The binder covered a surface of a DUF1285 domain-containing protein from Myxococcota made up of a helical face, several strands and the adjoining loops. The structures and binding effects described here were inferred by computation, and none was observed experimentally.

Target sequence: MDPVQFLQGRTRETDIRRDAAGRWFNGADPITHLQLTRAFDGWIDRAEDGRFCLSNAINWAYIEVEGPAYFVKDVEASPRGITLLLSGDLREPLDPESLRQGPDGSLWCTVREGRCPARFESFALVKMSDWIREDEEGVYLLVGGREVRPPEERHPLSLGLEKR

Starting minibinder, 74 residues: GITEEKRERIIEILEEFVDENVPEEEREELKEIIEELREDGAVLIRVLVELISELNDEVADNILENFMDVLSER

Computed backbone of the complex, before any changes:
Amino acid sequence: MDPVQFLQGRTRETDIRRDAAGRWFNGADPITHLQLTRAFDGWIDRAEDGRFCLSNAINWAYIEVEGPAYFVKDVEASPRGITLLLSGDLREPLDPESLRQGPDGSLWCTVREGRCPARFESFALVKMSDWIREDEEGVYLLVGGREVRPPEERHPLSLGLEKR
Amino acid sequence: GITEEKRERIIEILEEFVDENVPEEEREELKEIIEELREDGAVLIRVLVELISELNDEVADNILENFMDVLSER
Repeated sequence: MDPVQFLQGRTRETDIRRDAAGRWFNGADPITHLQLTRAFDGWIDRAEDGRFCLSNAINWAYIEVEGPAYFVKDVEASPRGITLLLSGDLREPLDPESLRQGPDGSLWCTVREGRCPARFESFALVKMSDWIREDEEGVYLLVGGREVRPPEERHPLSLGLEKR
Repeated sequence: GITEEKRERIIEILEEFVDENVPEEEREELKEIIEELREDGAVLIRVLVELISELNDEVADNILENFMDVLSER
């Protein structure tokens, strides 16, 4: 028996996890129902203690996230910069100051008011090249009139924790 | 409040589903699990994973659509 499950604070724990490719599991068991996983994709957030959670209108629960919380699927130009099209059917403006360069040449930013890491998928990354410029110091992005040289980030999965 | 009202409506949807689609001998166990939704707001996420994984896709899509409608109301 697991009596800890009866305690309010302890019932927030789950065996739900999201792997590095964005797939969902309950312990060792894949969660493959598409409508459910699409809902989960859009519910990812951080709790006040910095741990990842799923959060919706009536409850929230802790999960483990082993890779990007969100994926940037596409980008669109906007008058003020760039709109991100995210996994979970979310749309958000890019915060250019949140851009980071990962260790494998990947591009990352933060989403959900800066609380969650997002990794650009290949299609979105290619489209970001429309904003790439180069000068004698190297390459940078020109977004909404700002020059952004994304700093290196060794641990992109921790993005969003420093916002606290 | 509004959260409790949504929880009760989700419980009603689940109980009607059980009465309509689940063999009689399995109903009581499932209703006991559903009843935990009243006591633990985190239980919905766990119930979604456990219940939906046992349903065929068409049935699961229908019940999830009803859940998402409730969850999105104000």

Binder helices 3 and 4 supplied most of the interface, while helix 1 met the target loop bearing Ile58. Each candidate added one mutation to the best design so far.

I45Y, in helix 3, was predicted to bind better and was kept. Isoleucine had packed against target Leu54 and Ala61. Tyrosine also reached Phe40, Trp43 and Trp60, and hydrogen-bonded to Asn56 and the backbones of Leu54 and Asn59. A hydroxyl-bearing ring apparently suited this hydrophobic site with polar edges.

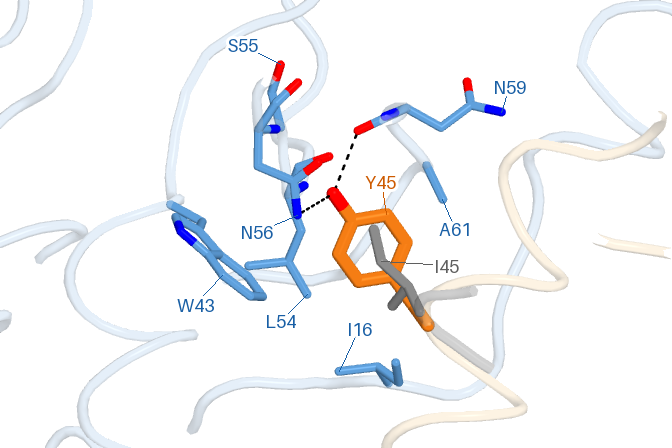
I45Y is shown with the old side chain gray, the new one orange, and target residues including Trp43, Leu54 and Asn56 blue. Throughout, dashed lines are the polar contacts of just the one model drawn; the text goes by what most predictions agree on, which may be fewer bonds.

With the loop mutation D40E, predicted binding was essentially unchanged, and Asp40 stayed. Both acids only grazed target Arg12 and Asn59, and the longer glutamate merely brushed Arg10 as well.

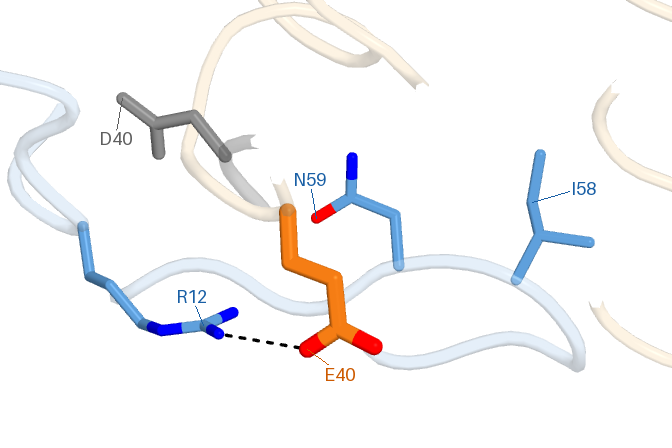
D40E is shown near target Arg12 and Asn59, with the old binder overlaid on the new pose.

Y45W was expected to reduce affinity. Tryptophan covered much the same target residues but lost the hydrogen bonds, suggesting that aromatic bulk alone could not replace tyrosine.

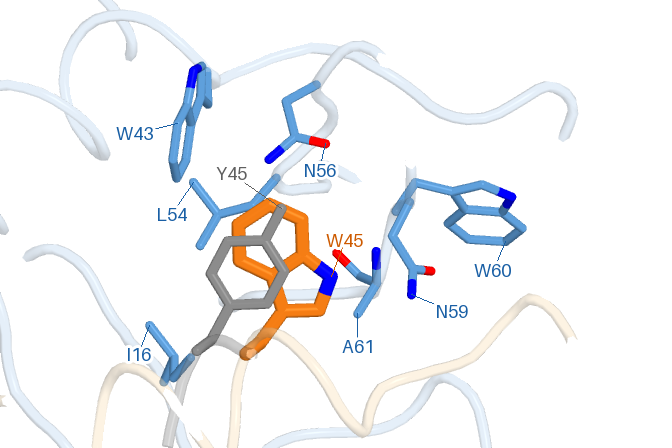
Y45W is shown among target Trp43, Leu54 and Asn56.

F67E, in helix 4, was predicted to bind far worse. Phenylalanine had rested against target Trp43, where a charge would probably be unwelcome, but the mutant could not be placed reliably.

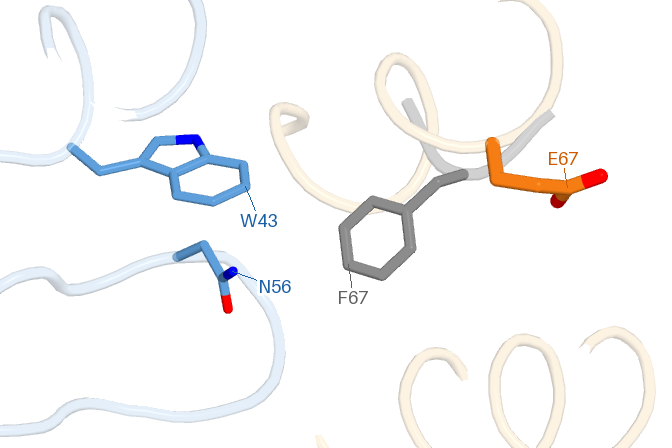
F67E is shown with target Trp43 and Asn56.

Predicted binding improved with R7V, in helix 1, which was carried forward. Valine gave up arginine's hydrogen bond to the backbone of target Ile58 but still packed against that residue. A compact nonpolar group may suit isoleucine better, although contacts also shifted elsewhere.

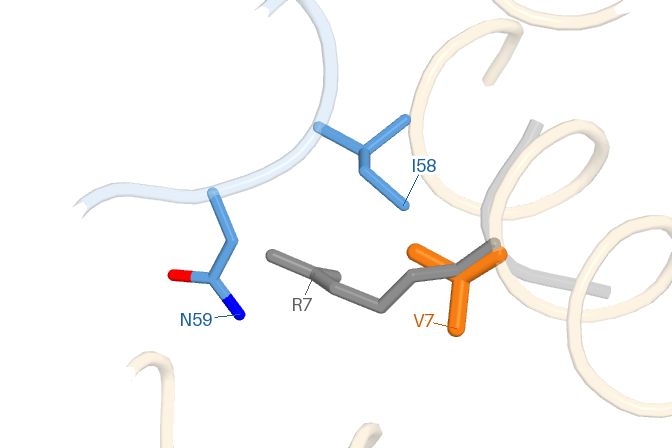
R7V is shown beside target Ile58 and Asn59.

G41P, in helix 3, left predicted binding about the same and was not kept. Proline pressed against target Arg12 and Asn59, which glycine had only skimmed, and its backbone hydrogen-bonded to Asn59. Binder Tyr45 lost a hydrogen bond to target Asn56, possibly offsetting these gains.

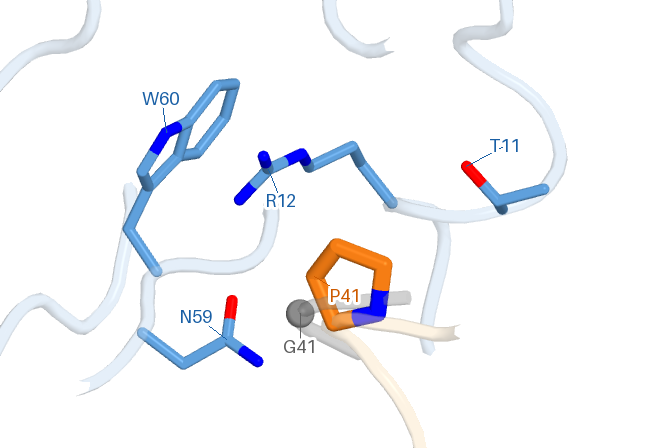
G41P is shown with target Thr11, Arg12, Asn59 and Trp60.

L64V, in helix 4, was expected to reduce affinity sharply. Valine retained leucine's partners, target Gln35 and Leu36, and added His33. The contacts did not explain the loss, though valine's weaker helix preference may have contributed.

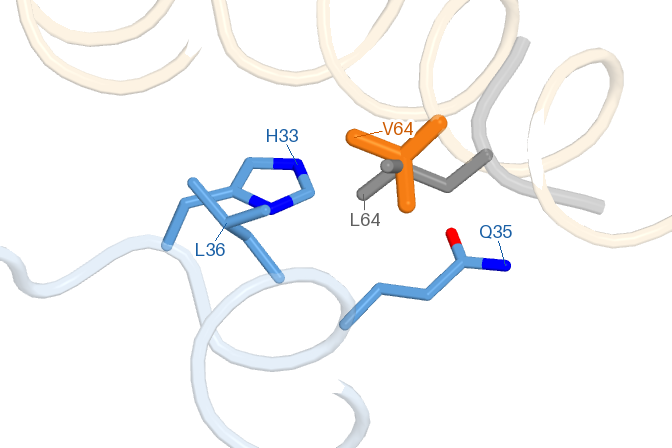
L64V is shown against target His33, Gln35 and Leu36.

The M68F candidate was predicted to bind better and became the best design so far. From helix 4, methionine had touched target Trp43, whereas phenylalanine spanned both Trp43 and Ala39. The rigid ring plausibly covered this nonpolar helical face more fully.

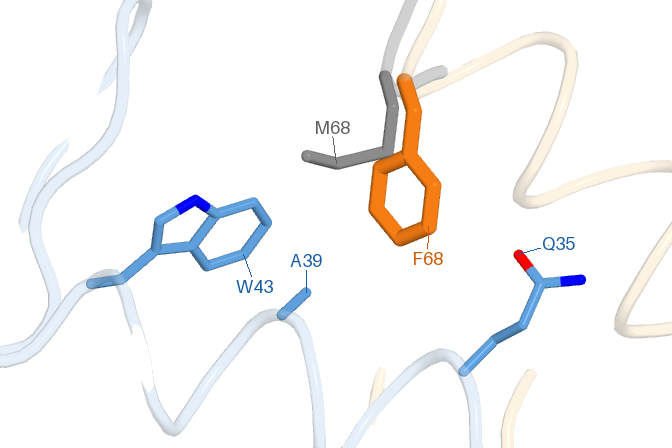
M68F is shown with target Gln35, Ala39 and Trp43.

Predicted binding was reduced by A42S, in helix 3. Both side chains lay against target Arg12, but binder Tyr45 lost contact with target Phe40, so the cost may have been indirect.

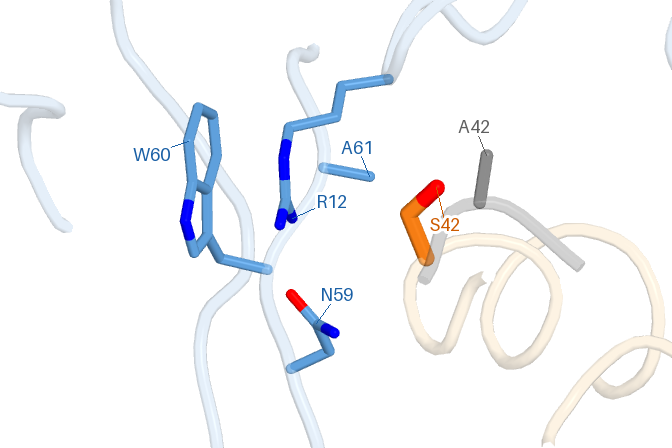
A42S is shown near target Arg12 and Trp60, with the old binder overlaid on the new pose.

G41P, tried again with binder Phe68 in place, was predicted to bind worse. Proline made the same contacts with target Arg12 and Asn59 as before, leaving the different outcome unexplained.

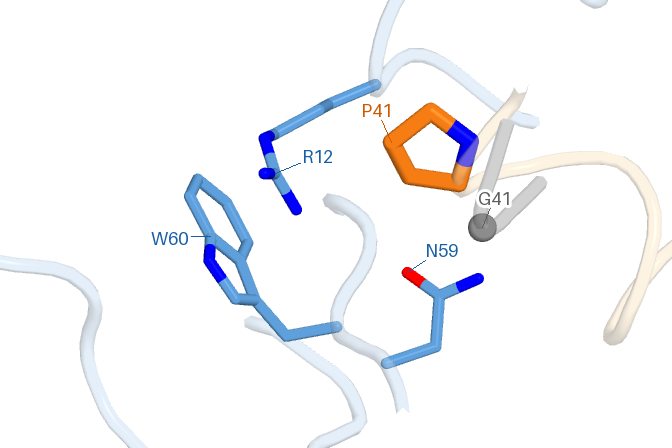
G41P is shown beside target Arg12, Asn59 and Trp60.

E50Y, in helix 3, was expected to reduce affinity. Glutamate had lightly touched target Asn26, while tyrosine reached Pro3, Phe6 and Leu7 near the target's N terminus. The added packing offered no clear reason for the decline.

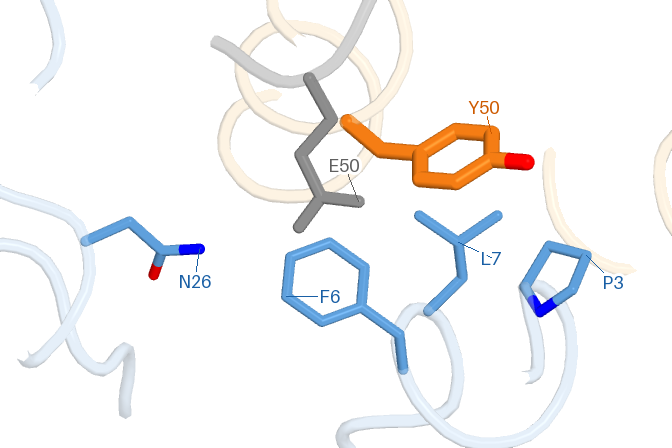
E50Y is shown with target Pro3, Phe6, Leu7 and Asn26.

The A60V candidate was predicted to bind worse. Either residue met target His33 from helix 4, so the branched side chain gained no partner, and neighboring binder Asp61 stopped packing against target Gln35. The smaller alanine may fit more easily.

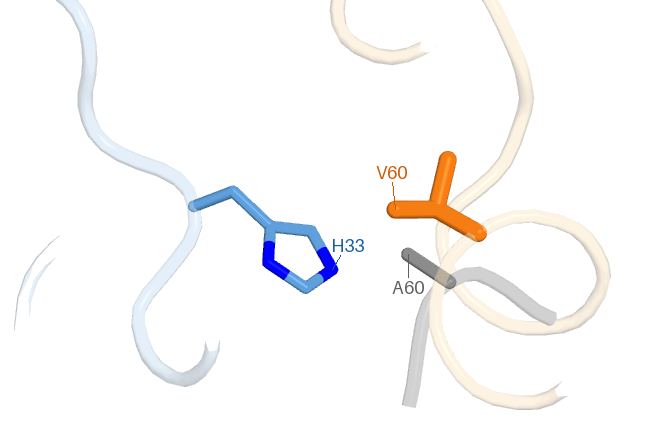
A60V is shown next to target His33.

R46T, in helix 3, reduced predicted binding. Arginine had no consistent partner in the best design so far, and threonine found target Phe6. However, binder Val7 and Val49 lost their respective contacts with target Ile58 and Ile16, perhaps outweighing that gain.

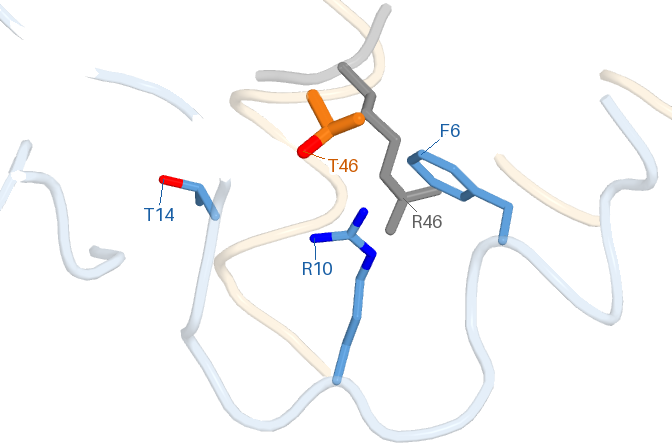
R46T is shown with target Phe6, Arg10 and Thr14.

Predicted binding fell steeply with F68V. Valine lost target Trp43 and scarcely reached Ala39. Together with the methionine and phenylalanine results, this suggested that position 68 needed enough reach to cover the target helix.

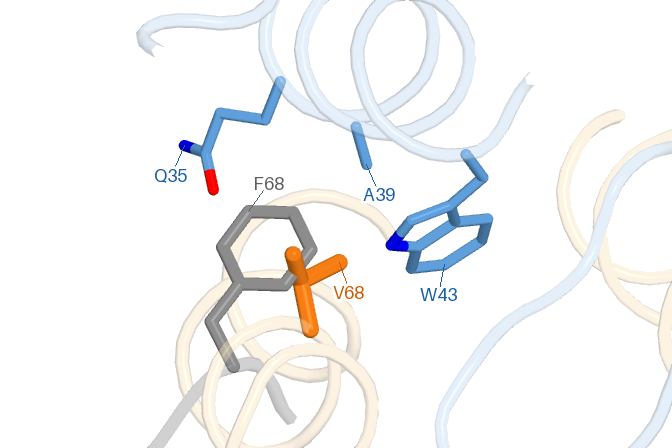
F68V is shown with target Gln35, Ala39 and Trp43.

L37F, in helix 2, was predicted to bind much worse. Leucine had only grazed target Asn59, whereas phenylalanine contacted Ile58 and Asn59 and hydrogen-bonded to the latter through its backbone. These gains did not account for the result.

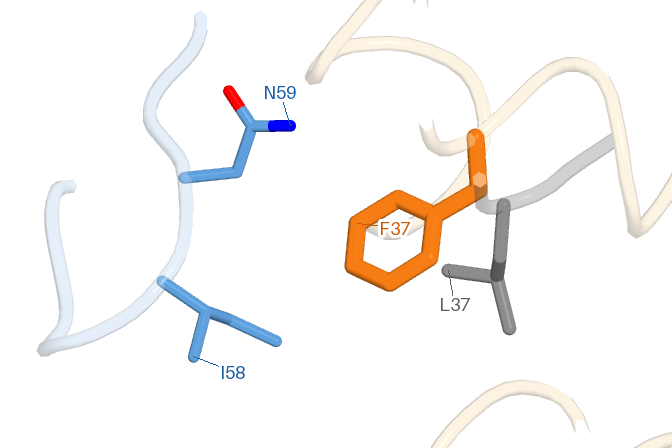
L37F is shown near target Ile58 and Asn59.

V49A, in helix 3, made little difference to predicted binding, and valine was retained. Alanine kept target Ile16 and Asn26 but relinquished Ile31 and Phe40. Binder Leu48 picked up Phe40, which may have compensated.

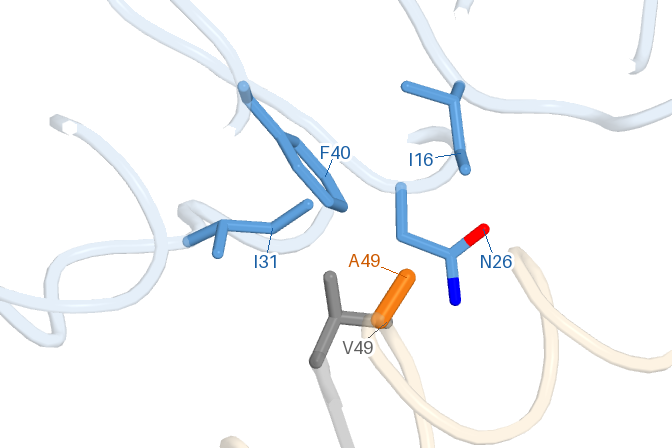
V49A is shown among target Ile16, Asn26, Ile31 and Phe40.

L48H, also in helix 3, was expected to reduce affinity greatly. Leucine had sat against target Leu36, and no dependable pose emerged with histidine. A polar ring was probably a poor match for this hydrophobic patch.

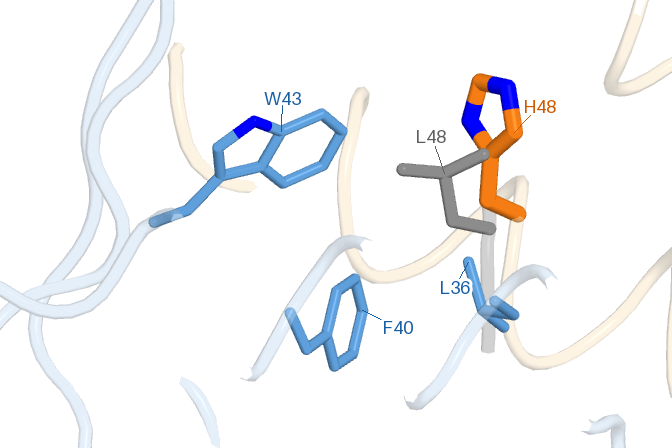
L48H is shown with target Leu36, Phe40 and Trp43.

The L44Y candidate was predicted to bind far worse. At this helix 3 position, tyrosine preserved leucine's contact with target Ile58, added Asn59 and hydrogen-bonded to Asn56. Crowding beside binder Tyr45 was possible, but the contacts themselves gave no explanation.

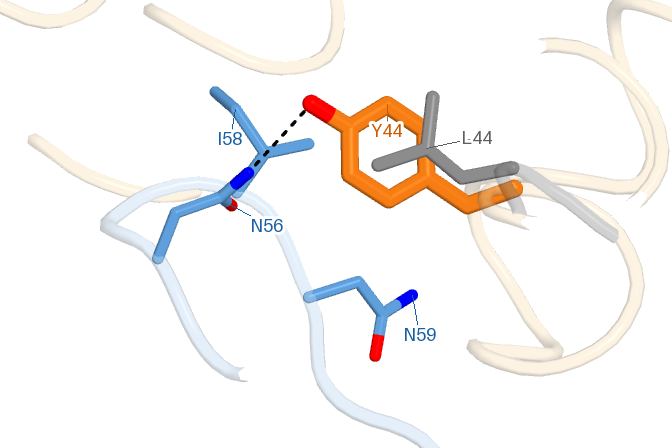
L44Y is shown beside target Asn56, Ile58 and Asn59.

The best design overall combined I45Y, R7V and M68F. Its interface was modelled with confidence, and it was predicted to bind far better than the starting design.

Final sequence: GITEEKVERIIEILEEFVDENVPEEEREELKEIIEELREDGAVLYRVLVELISELNDEVADNILENFFDVLSER

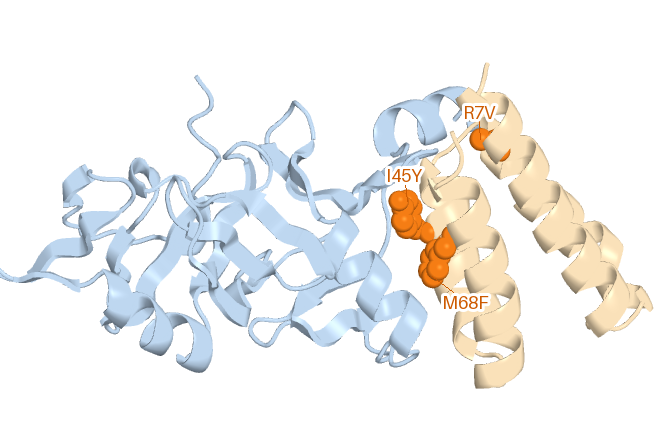
The final complex is shown with the target pale blue, the binder pale orange, and the mutated side chains Val7, Tyr45 and Phe68 as orange spheres.

Taken together, the predictions favored a largely hydrophobic interface with a few well-placed hydrogen bonds. At binder position 45, they favored tyrosine, which packed among target Phe40, Trp43, Leu54, Trp60 and Ala61 while bonding to Asn56 and nearby backbone groups. Along the target helix, they favored binder Phe67 and Phe68 against Trp43, and binder Leu48 and Leu64 against Leu36. Around target Ile58, they preferred aliphatic side chains, namely binder Val7 and Leu44, accompanied by the unvaried Lys6, Ile10 and Leu71. Small residues fared best at binder positions 41, 42 and 60, while position 40 tolerated a longer acid and position 49 an alanine.

The changes to avoid, according to the predictions, were charged or polar replacements at binder positions 48 and 67, shortening to valine at 64 and 68, and aromatic enlargement at 37 and 44. Extra contacts alone were a poor guide, since the candidates that gained packing on target Phe6, near its N terminus, were all predicted to bind worse.